# Sequential swaps in a nanobody against the UPF0235 protein VDG1235_2232

The target is the UPF0235 protein VDG1235_2232, from Verrucomicrobiota.

Target sequence: MPSSPTSQHILSVKVLPNASRSEIAGWLEDGSLKIRIQSPPQDGKANKALIAFLAKETGVSKNQISIARGETSRQKLIAFERLSSSQWQRLPRP

Starting nanobody, with residues counted sequentially along the chain: QVQLVESGGGLAQAGGSLRLSCAASGRTLGNYIMAWFRQPPGKEREFVAAGFWIIGSTYYADSVKGRFTISRDNAKNTVYLQMNSLKPEDTAVYYCAAANILNSDDPSFFAYWGQGTQVTVSS

The two are predicted to dock like this:
Amino acid sequence: MPSSPTSQHILSVKVLPNASRSEIAGWLEDGSLKIRIQSPPQDGKANKALIAFLAKETGVSKNQISIARGETSRQKLIAFERLSSSQWQRLPRP
Amino acid sequence: QVQLVESGGGLAQAGGSLRLSCAASGRTLGNYIMAWFRQPPGKEREFVAAGFWIIGSTYYADSVKGRFTISRDNAKNTVYLQMNSLKPEDTAVYYCAAANILNSDDPSFFAYWGQGTQVTVSS
């Protein structure tokens, strides 16, 4: 099952907390999505806000999103369960 | 922008080998997901293999597991598909593709595509 890419999608993001508003700031040259988050970085608050923001932007529920790597880092891998191509296409084109 | 150019296609005998190359330009392949798809005659484009090197993983369609190997040379900004033990059903146009999201076999997730290279395997 884990050898198939059909059930989970991974997005590389770079997160900037303490922003005045949450927003997608574009695609970085390394292929990561730069995201500003209106939340302090402490006690998982930025992570929770990031998940809520991505859920809103893609239209998936929050329980479909997890942080697969980089929970304490600005550079993170975000896992999406059951992400459709139409949901993916709600994000800006690179 | 990323531009992808495939090469290395051609005619092979059943049981033979070919190596496809996909040269990328415009940006480095960094965190991009690189994949090979193929379109057999009269059929829809289908997933072959993908490399998710930022997580250290590769994935293969069941029909090619053990015969095909995807690899990357970062210095040359090039992705390869080594195709061994070729079968007539491997006949297809092979496409290199890139995406900013990992772990997908759905072509609609891929933003960048090459023009394709024909592989023909005779019996």
């Amino acid at each position: 099952m884990p050898s198939s890419p059909t059930s989970q999608h991974i997005l590389s993001v770079k997160v900037l907390p303490n922003a005045s508003r949450s927003e997608i700031a574009g695609w970085l040259e390394d292929g990561s999505l730069k995201i500003r988050i209106q939340s302090p970085p402490q006690d998982g608050k930025a992570n929770k806000a990031l998940i809520a923001f991505l859920a809103k932007e893609t239209g998936v529920s929050k329980n479909q999103i997890s942080i697969a790597r980089g929970e304490t880092s600005r550079q993170k891998l975000i896992a999406f369960e059951r992400l459709s191509s139409s949901q993916w296409q709600r994000l800006p084109r690179p | 922008q990323v531009q992808l150019v495939e090469s290395g296609g051609g005619l092979a005998q059943a049981g033979g080998s070919l190596r496809l190359s996909c040269a990328a330009s415009g940006r480095t392949l960094g965190n991009y997901i690189m994949a090979w798809f193929r379109q057999p005659p009269g059929k829809e484009r289908e997933f072959v293999a993908a490399g998710f090197w930022i997580i250290g993983s590769t994935y293969y369609a069941d029909s090619v597991k053990g015969r095909f190997t995807i690899s990357r040379d970062n210095a040359k900004n090039t992705v390869y598909l080594q195709m061994n033990s070729l079968k007539p059903e491997d006949t297809a146009v092979y496409y290199c593709a890139a995406a900013n999201i990992l772990n997908s076999d759905d072509p609609s997730f891929f933003a960048y595509w090459g023009q394709g290279t024909q592989v023909t395997v005779s019996s």

Every structure and every effect on binding described here comes from a structure prediction model's own scoring of the interface; nothing was measured.

1. The first candidate carries D105E in CDR3, with the starting design as the template. Effect of D105E on target engagement: predicted to be comparable to the template, which is kept. The starting design has no pose the model trusts, so D105 has no dependable contacts to compare. In the variant, E105 rests against the target's P5, in the loop near its N-terminus. The swap lengthens the side chain but keeps its negative charge, which may be why little changes.

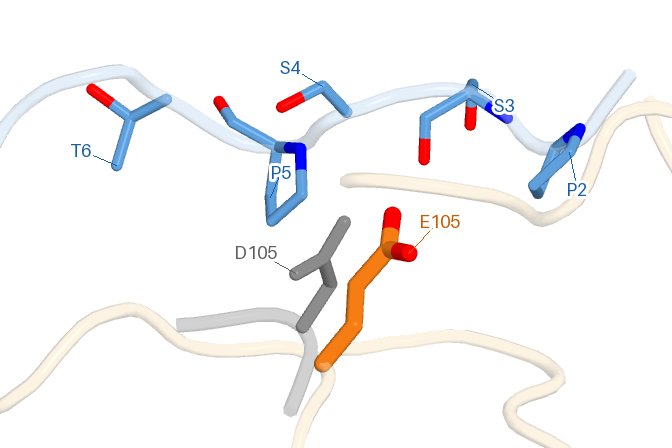
Close-up of D105E, with the old side chain in gray, the new one in orange and target residues P2, S3, S4, P5 and T6 in blue. Only one of the repeated predictions is pictured each time, with dashes for its possible hydrogen bonds; a bond that most other predictions lack is treated as absent in the text.

2. The next candidate places isoleucine at the same CDR3 position, D105I. For the D105I variant, binding to the target probably improves, and the predicted gain is large; this design becomes the template. I105 now lies against the target's P5 in a pose the model trusts. E105 reached the same proline without a gain, so that contact alone is not the explanation. Loss of the negative charge is a plausible one.

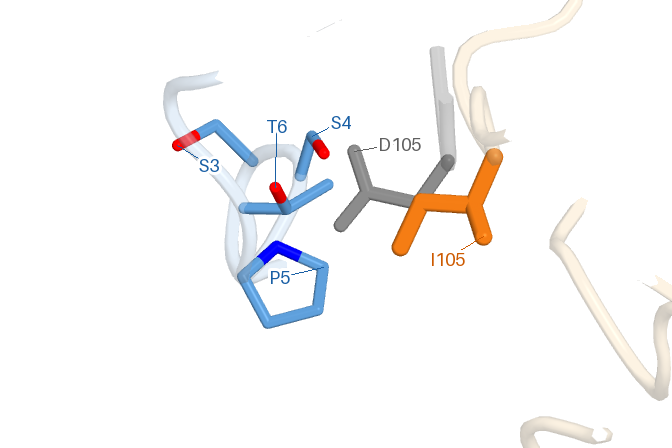
Close-up of D105I, with target residues S3, S4, P5 and T6 drawn.

3. This candidate combines four CDR3 swaps: S104F, D106G, S108A and A111S. Here the combination lowers predicted binding by a large margin, and the template is retained. In the template, S104 lightly touches the target's H9, D106 lightly touches S85, S108 hydrogen-bonds to S85, and A111 packs against P94. The variant has no dependable pose, so none of these contacts can be traced into it. S108A removes a side-chain hydroxyl that could serve the S85 bond, but the four effects cannot be separated.

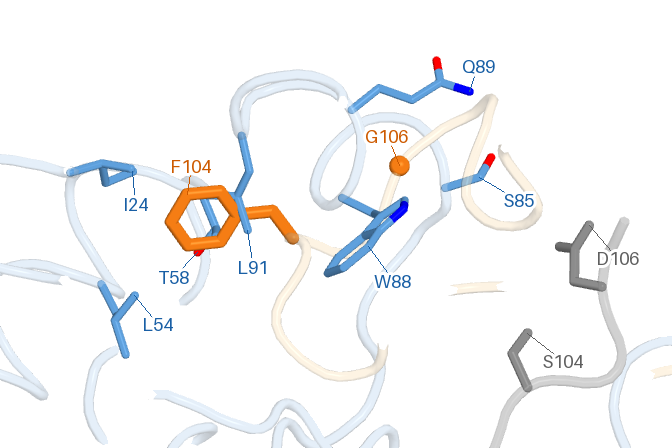
Close-up of S104F and D106G, with the variant laid onto the earlier design's pose and target residues I24, L54, T58, S85, W88, Q89 and L91 drawn.

4. A single CDR3 swap follows, I101L. If I101L is tested, it should come out behind the template, by a plain margin according to the prediction; the template stands. I101 packs against the target's H9, I10 and W88, whereas L101 meets H9, L11 and W88. The binder's I54, in CDR2, also loses its packing on L77. Both residues are nonpolar and equal in size, so the difference probably lies in side-chain shape.

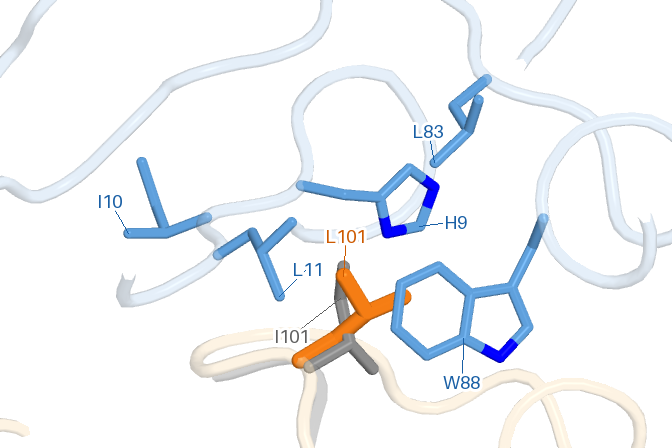
Close-up of I101L, with target residues H9, I10, L11, L83 and W88 drawn.

5. Here Y32L in CDR1 joins three CDR3 swaps, S104K, F109W and Y112I. Y32L, S104K, F109W and Y112I together, compared with the template, are predicted to reduce affinity for the target greatly, and the template does not change. Before the swaps, Y32 packs on the target's G31, S104 grazes H9, Y112 packs on P94, and F109 covers H9, L83, S84, S85 and W88. The variant has no reliable pose. Tryptophan is aromatic like phenylalanine but bulkier, so F109W may fit poorly, though any of the four could be responsible.

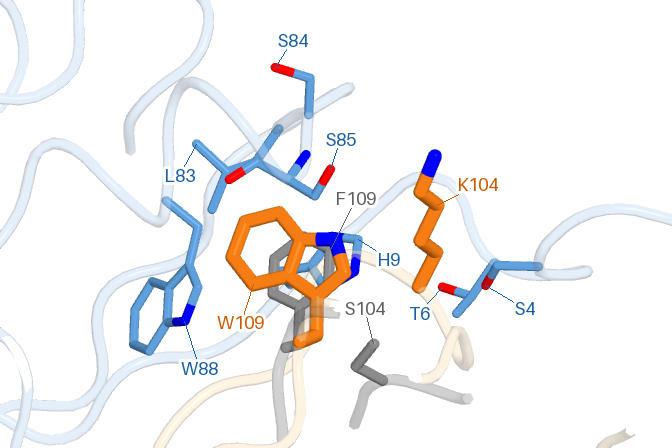
Close-up of F109W and S104K, with the variant laid onto the earlier design's pose and target residues S4, T6, H9, L83, S84, S85 and W88 drawn.

6. The next candidate changes one CDR2 residue, Y59R. Effect of Y59R on target engagement: predicted to be plainly reduced relative to the template, which is kept. Y59 packs against the target's P5; R59 only brushes T6. Elsewhere, the binder's N103 loses its packing on H9 and its side-chain hydrogen bond to the backbone of I10. A charged arginine is probably a weaker partner for proline than an aromatic tyrosine.

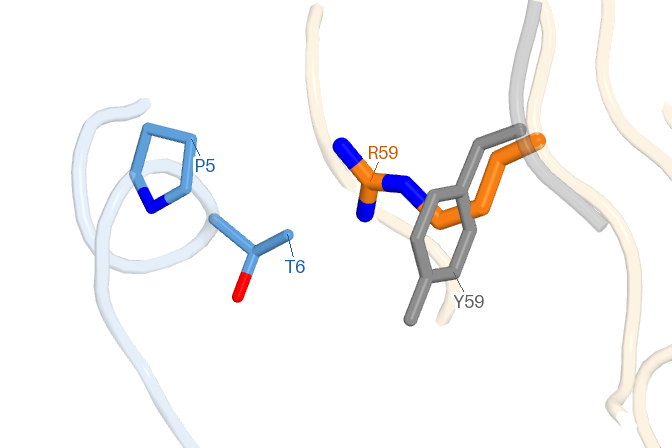
Close-up of Y59R, with target residues P5 and T6 drawn.

7. This candidate makes two CDR2 swaps, F52A and I54L, and two in CDR3, I101L and S104T. For this variant, binding to the target probably improves, by a plain predicted margin, and it becomes the template. L101 packs on the target's H9, L11, L83 and W88, one residue more than I101 reached. T104 still only grazes H9, and position 52 has no steady contact before or after. L54 merely grazes S12, R69 and L77, where I54 packed on L77. R27 loses its packing on E29, and N103 loses its contacts with H9 and I10. The contacts therefore do not account for the gain cleanly, and since I101L alone fares worse on the earlier template, no single swap can be credited.

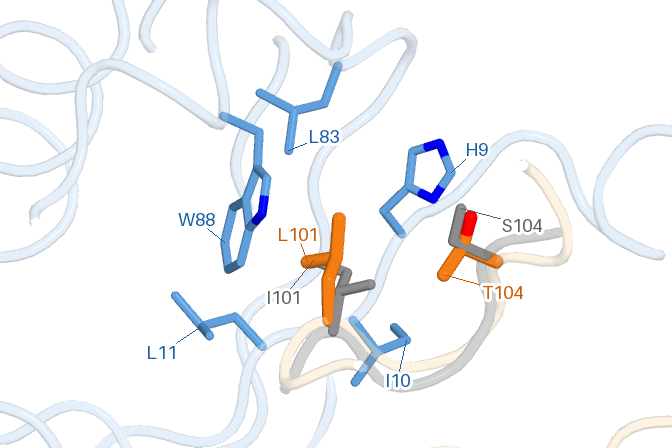
Close-up of I101L and S104T, with target residues H9, I10, L11, L83 and W88 drawn.

8. L54I in CDR2 is combined with L102G, D106S and F109V in CDR3. Here the four swaps lower predicted binding by a large margin, so the template remains. In the template, L102 packs on the target's I10 and pairs with it backbone to backbone, while F109 packs on H9, L83, S84, S85 and W88. L54 makes only light contacts, and D106 makes none that are steady. The variant has no trustworthy pose. L102G and F109V both reduce nonpolar bulk, a likely but unproven cause.

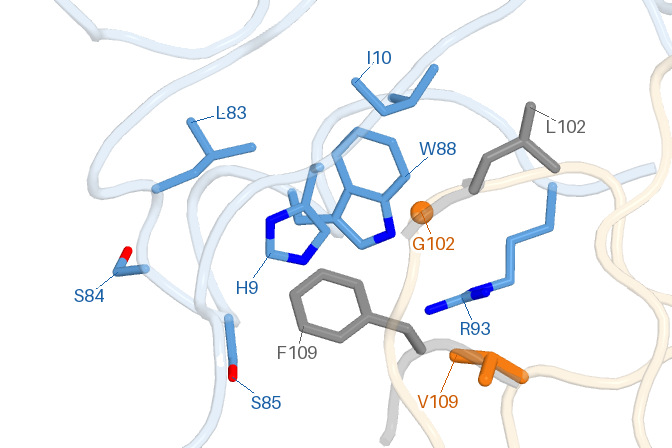
Close-up of F109V and L102G, with target residues H9, I10, L83, S84, S85, W88 and R93 drawn.

9. This candidate carries N31S in CDR1, A52F in CDR2, and L102F and I105R in CDR3. If N31S, A52F, L102F and I105R are tested together, the variant should come out behind the template, by a plain predicted margin; the template is unchanged. S31 keeps its backbone pairing with the target's D30 but loses N31's hydrogen bond to the D30 side chain. F52 gains packing on I10, and F102 keeps both of L102's contacts there. R105 loses the packing of I105 on P2 and S3, and Y59 comes away from P5. S108 gains a hydrogen bond to S85, and A111 gains packing on P94. Replacing nonpolar isoleucine with charged arginine may contribute to the loss, but the swaps are not separated.

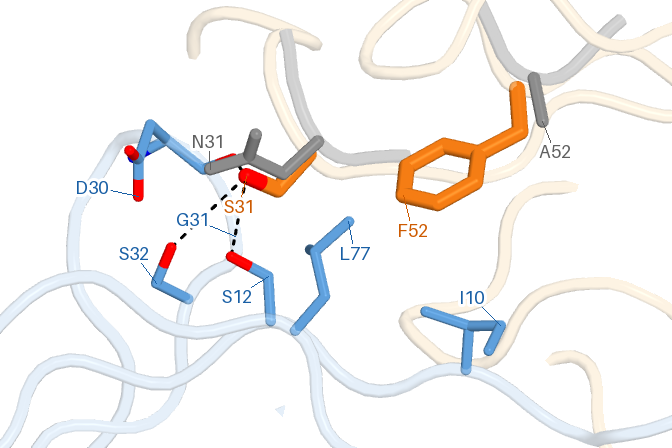
Close-up of N31S and A52F, with target residues I10, S12, D30, G31, S32 and L77 drawn.

10. N31T in CDR1 accompanies I105S, F109Q and Y112L in CDR3. N31T, I105S, F109Q and Y112L, compared with the template, are predicted to reduce affinity for the target by a large margin, and the template is not replaced. N31 bonds to the target's D30 and S32 and packs on S12, D30 and G31. I105 packs on P2 and S3, F109 spans H9 to W88 through L83, S84 and S85, and Y112 grazes P94. No dependable pose survives. F109Q puts a polar side chain where an aromatic one packed, which may matter, though the other swaps could matter as well.

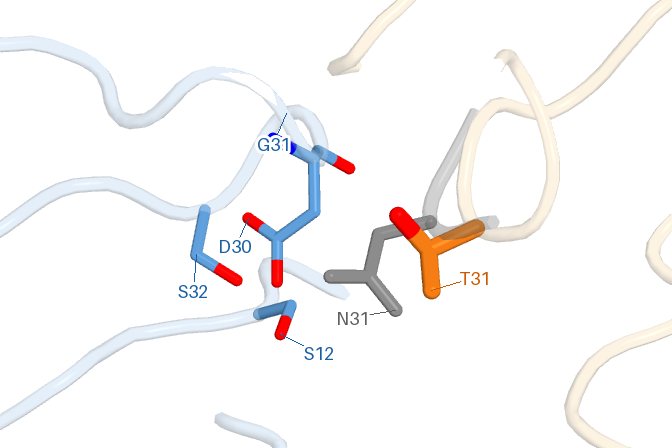
Close-up of N31T, with the variant laid onto the earlier design's pose and target residues S12, D30, G31 and S32 drawn.

11. A single CDR1 swap comes next, I33E. Effect of I33E on target engagement: predicted to be improved relative to the template, by a large margin, and this design becomes the template. Position 33 has no steady contact with the target before or after, so any benefit must be indirect. Elsewhere on the binder, R27 now packs on E29, L54 on L77 and I55 on I10, while N31 gives up its packing on G31. The contacts do not show how the glutamate brings this about.

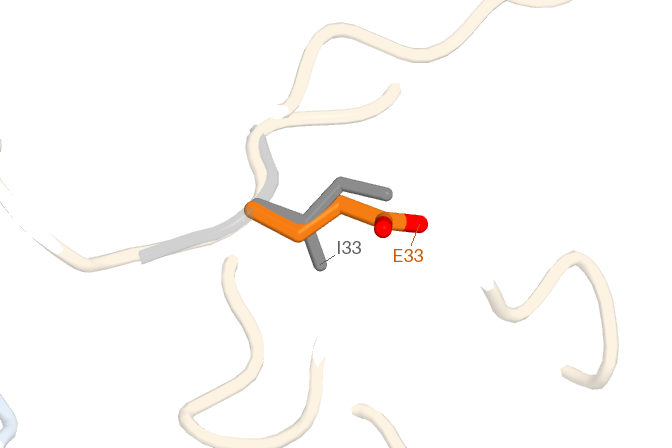
Close-up of I33E, with no target residue close enough to be drawn.

12. Another CDR1 residue changes in T28N. For the T28N variant, binding to the target probably persists unchanged, and the template stays in place. T28 lightly touches the target's E29 and D30; N28 touches only E29. The binder's Y60 also loses a backbone hydrogen bond to S3. Both side chains are small, polar and uncharged, and the contact is slight to begin with, which is consistent with the small effect.

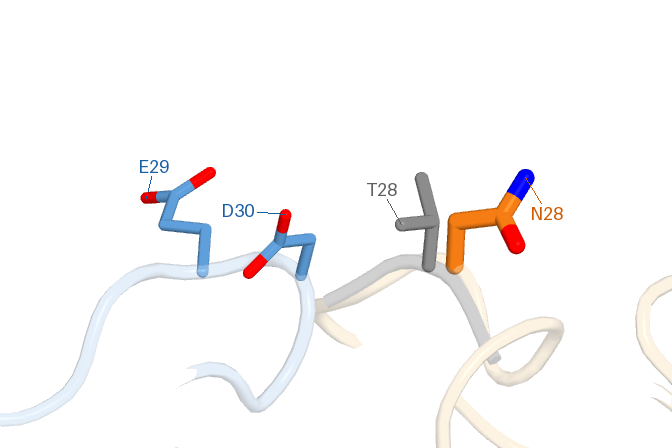
Close-up of T28N, with target residues E29 and D30 drawn.

13. The CDR3 position 105 is revisited with I105H. Here I105H keeps predicted binding about steady, and the template is retained. I105 packs on the target's P5, while H105 has no steady contact. Y60's backbone hydrogen bond to S3 and D62's packing on M1 also disappear. Since these losses cost little in the prediction, contact with P5 is probably not essential.

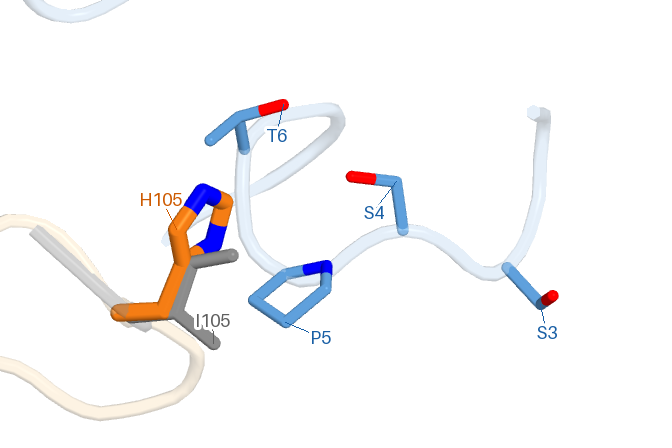
Close-up of I105H, with target residues S3, S4, P5 and T6 drawn.

14. The same residue becomes tyrosine in I105Y. If I105Y is tested, it should come out about level with the template, which remains in use. Y105 exchanges the packing on P5 for packing on the target's P2 and S4. Again Y60 loses its backbone bond to S3, and D62 its packing on M1. The larger aromatic ring finds other neighbors in the same loop, probably offsetting what is lost.

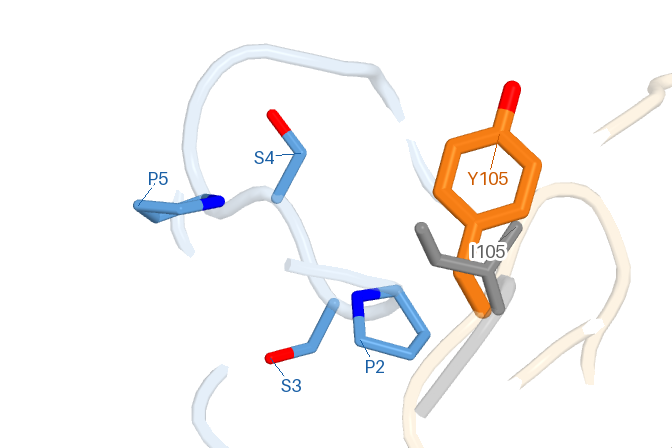
Close-up of I105Y, with target residues P2, S3, S4 and P5 drawn.

15. Four CDR3 swaps are combined: T104I, I105L, S108R and Y112I. T104I, I105L, S108R and Y112I, compared with the template, are predicted to reduce affinity for the target by a plain margin, so the template stands. I104 packs on the target's H9, which T104 only grazed, and L101 gains packing on I10. L105, however, merely grazes P5. R108 forms a backbone hydrogen bond to Q89 in place of light touches on S85 and Q89. I112 loses Y112's packing on P94, and Y60 its bond to S3. Loss of the tyrosine's aromatic ring beside proline may contribute, but its share is unknown.

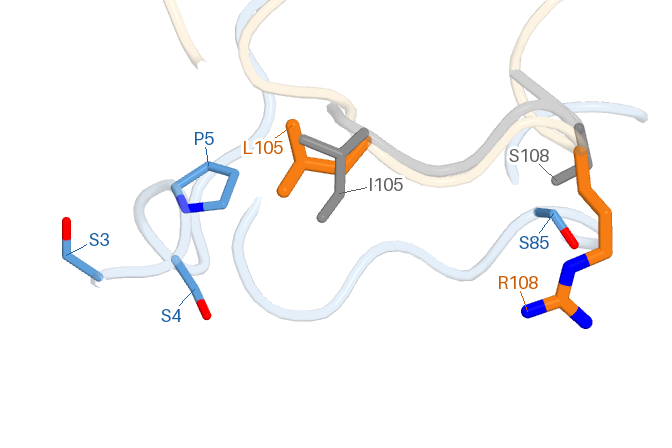
Close-up of I105L and S108R, with target residues S3, S4, P5 and S85 drawn.

16. This candidate combines L101D, N103D, S108A and F109P, all in CDR3. Effect of L101D, N103D, S108A and F109P on target engagement: predicted to be greatly reduced relative to the template, which is kept. L101 packs on the target's H9, L11, L83 and W88, and F109 on S84, S85 and W88. N103 bonds through its side chain to the backbone of Q8 and through its own backbone to H9, while S108 makes light contacts. The variant has no reliable pose. A charged aspartate is probably ill suited to the nonpolar surroundings of L101, though the combination hides its individual effect.

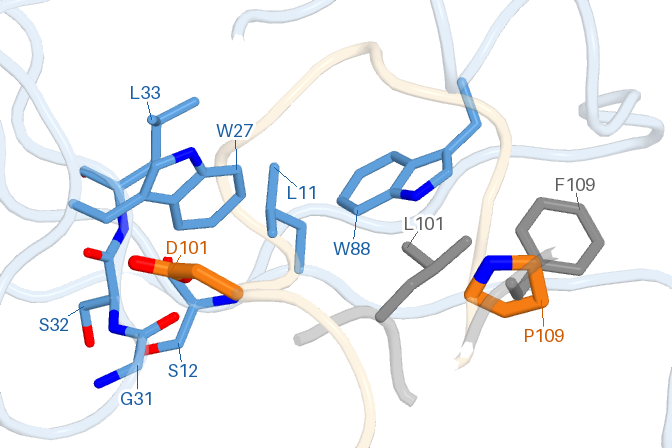
Close-up of F109P and L101D, with the variant laid onto the earlier design's pose and target residues L11, S12, W27, G31, S32, L33 and W88 drawn.

17. Position 105 in CDR3 now receives tryptophan, I105W. For the I105W variant, binding to the target probably persists about unchanged, and the template is not replaced. W105 packs on the target's P2, S3, S4 and P5, where I105 packs on P5 alone. The large aromatic side chain covers more of the loop, yet the prediction shows no clear benefit; the contacts do not say why.

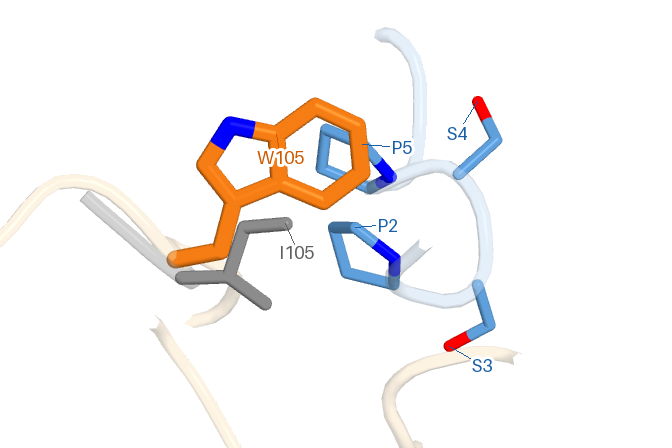
Close-up of I105W, with target residues P2, S3, S4 and P5 drawn.

18. Y32R in CDR1 is joined by N100G, L101N and N103H in CDR3. Here the four swaps lower predicted binding by a large margin, and the template is retained. Y32 packs on the target's D30 and G31. N100 packs on W27, W88 and P94, and its side chain bonds to the backbone of G31. L101 and N103 make the contacts described for the preceding CDR3 combination. No dependable pose remains. N100G removes a side chain that both packs and bonds, a likely contributor among several.

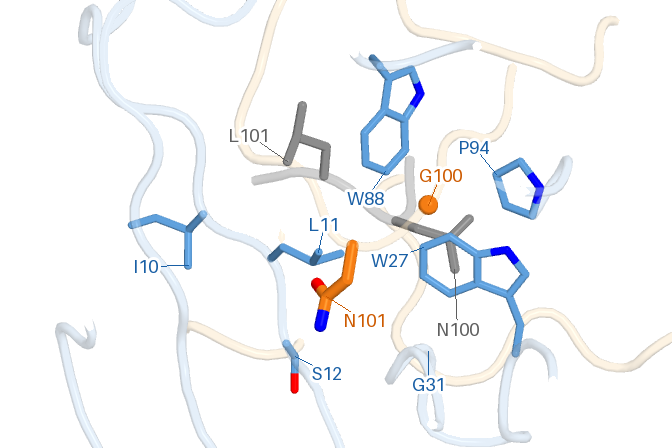
Close-up of L101N and N100G, with target residues I10, L11, S12, W27, G31, W88 and P94 drawn.

The best design overall is the I33E candidate, which differs from the starting nanobody by I33E, F52A, I54L, I101L, S104T and D105I. It is predicted to bind far better than the start, in a pose the model trusts.

Best design: QVQLVESGGGLAQAGGSLRLSCAASGRTLGNYEMAWFRQPPGKEREFVAAGAWLIGSTYYADSVKGRFTISRDNAKNTVYLQMNSLKPEDTAVYYCAAANLLNTIDPSFFAYWGQGTQVTVSS

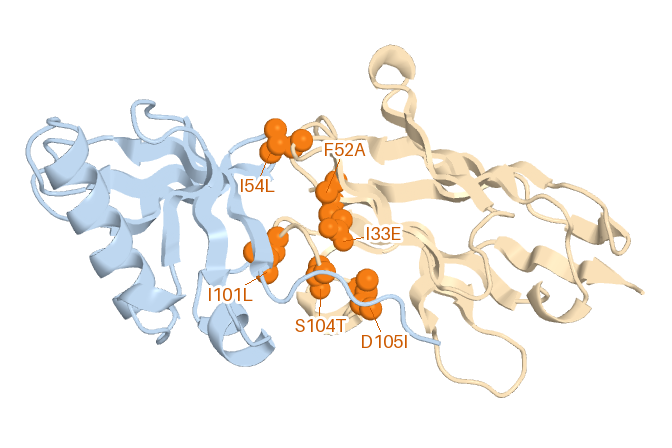
The whole final complex, with the target in pale blue, the binder in pale orange and the side chains that differ from the start as orange spheres.

What the predictions favor for this target is a CDR3 that sets nonpolar side chains against the strand H9 to L11 and the neighboring W88. L101, L102 and F109 carry much of that contact. Leucine at 101 is not better in every setting: it does worse alone on an early template, yet belongs to the combination that improves on it. Aspartate or asparagine there appears only in combinations that fail badly. The same is true of every replacement tried for F109, namely tryptophan, valine, glutamine and proline, so keeping phenylalanine is the cautious choice. At 102, glycine sits in a much weaker combination and phenylalanine in a weaker one.

Polar side chains matter where they can bond. N31 engages D30 and S32, N100 reaches the backbone of G31, and N103 reaches the backbone of Q8. Swaps at these positions occur only in losing combinations, which argues for caution without proving that each asparagine is needed.

Near the target's N-terminal loop, Y59 suits P5, and arginine in its place is predicted to be worse on its own evidence. Position 105 is more forgiving: replacing aspartate with isoleucine brings a large predicted gain, and histidine, tyrosine and tryptophan then perform about as well as isoleucine. Glutamate brings no gain over aspartate, so an acidic residue is best avoided there. Arginine, serine and leucine at 105 were tried only in combinations that lose, so their own effects remain open. Y112, beside P94, is likewise replaced only in losing combinations.

Finally, a residue need not touch the target to matter. I33E brings a large predicted gain without a steady contact of its own, so positions behind the interface deserve testing too, preferably one swap at a time.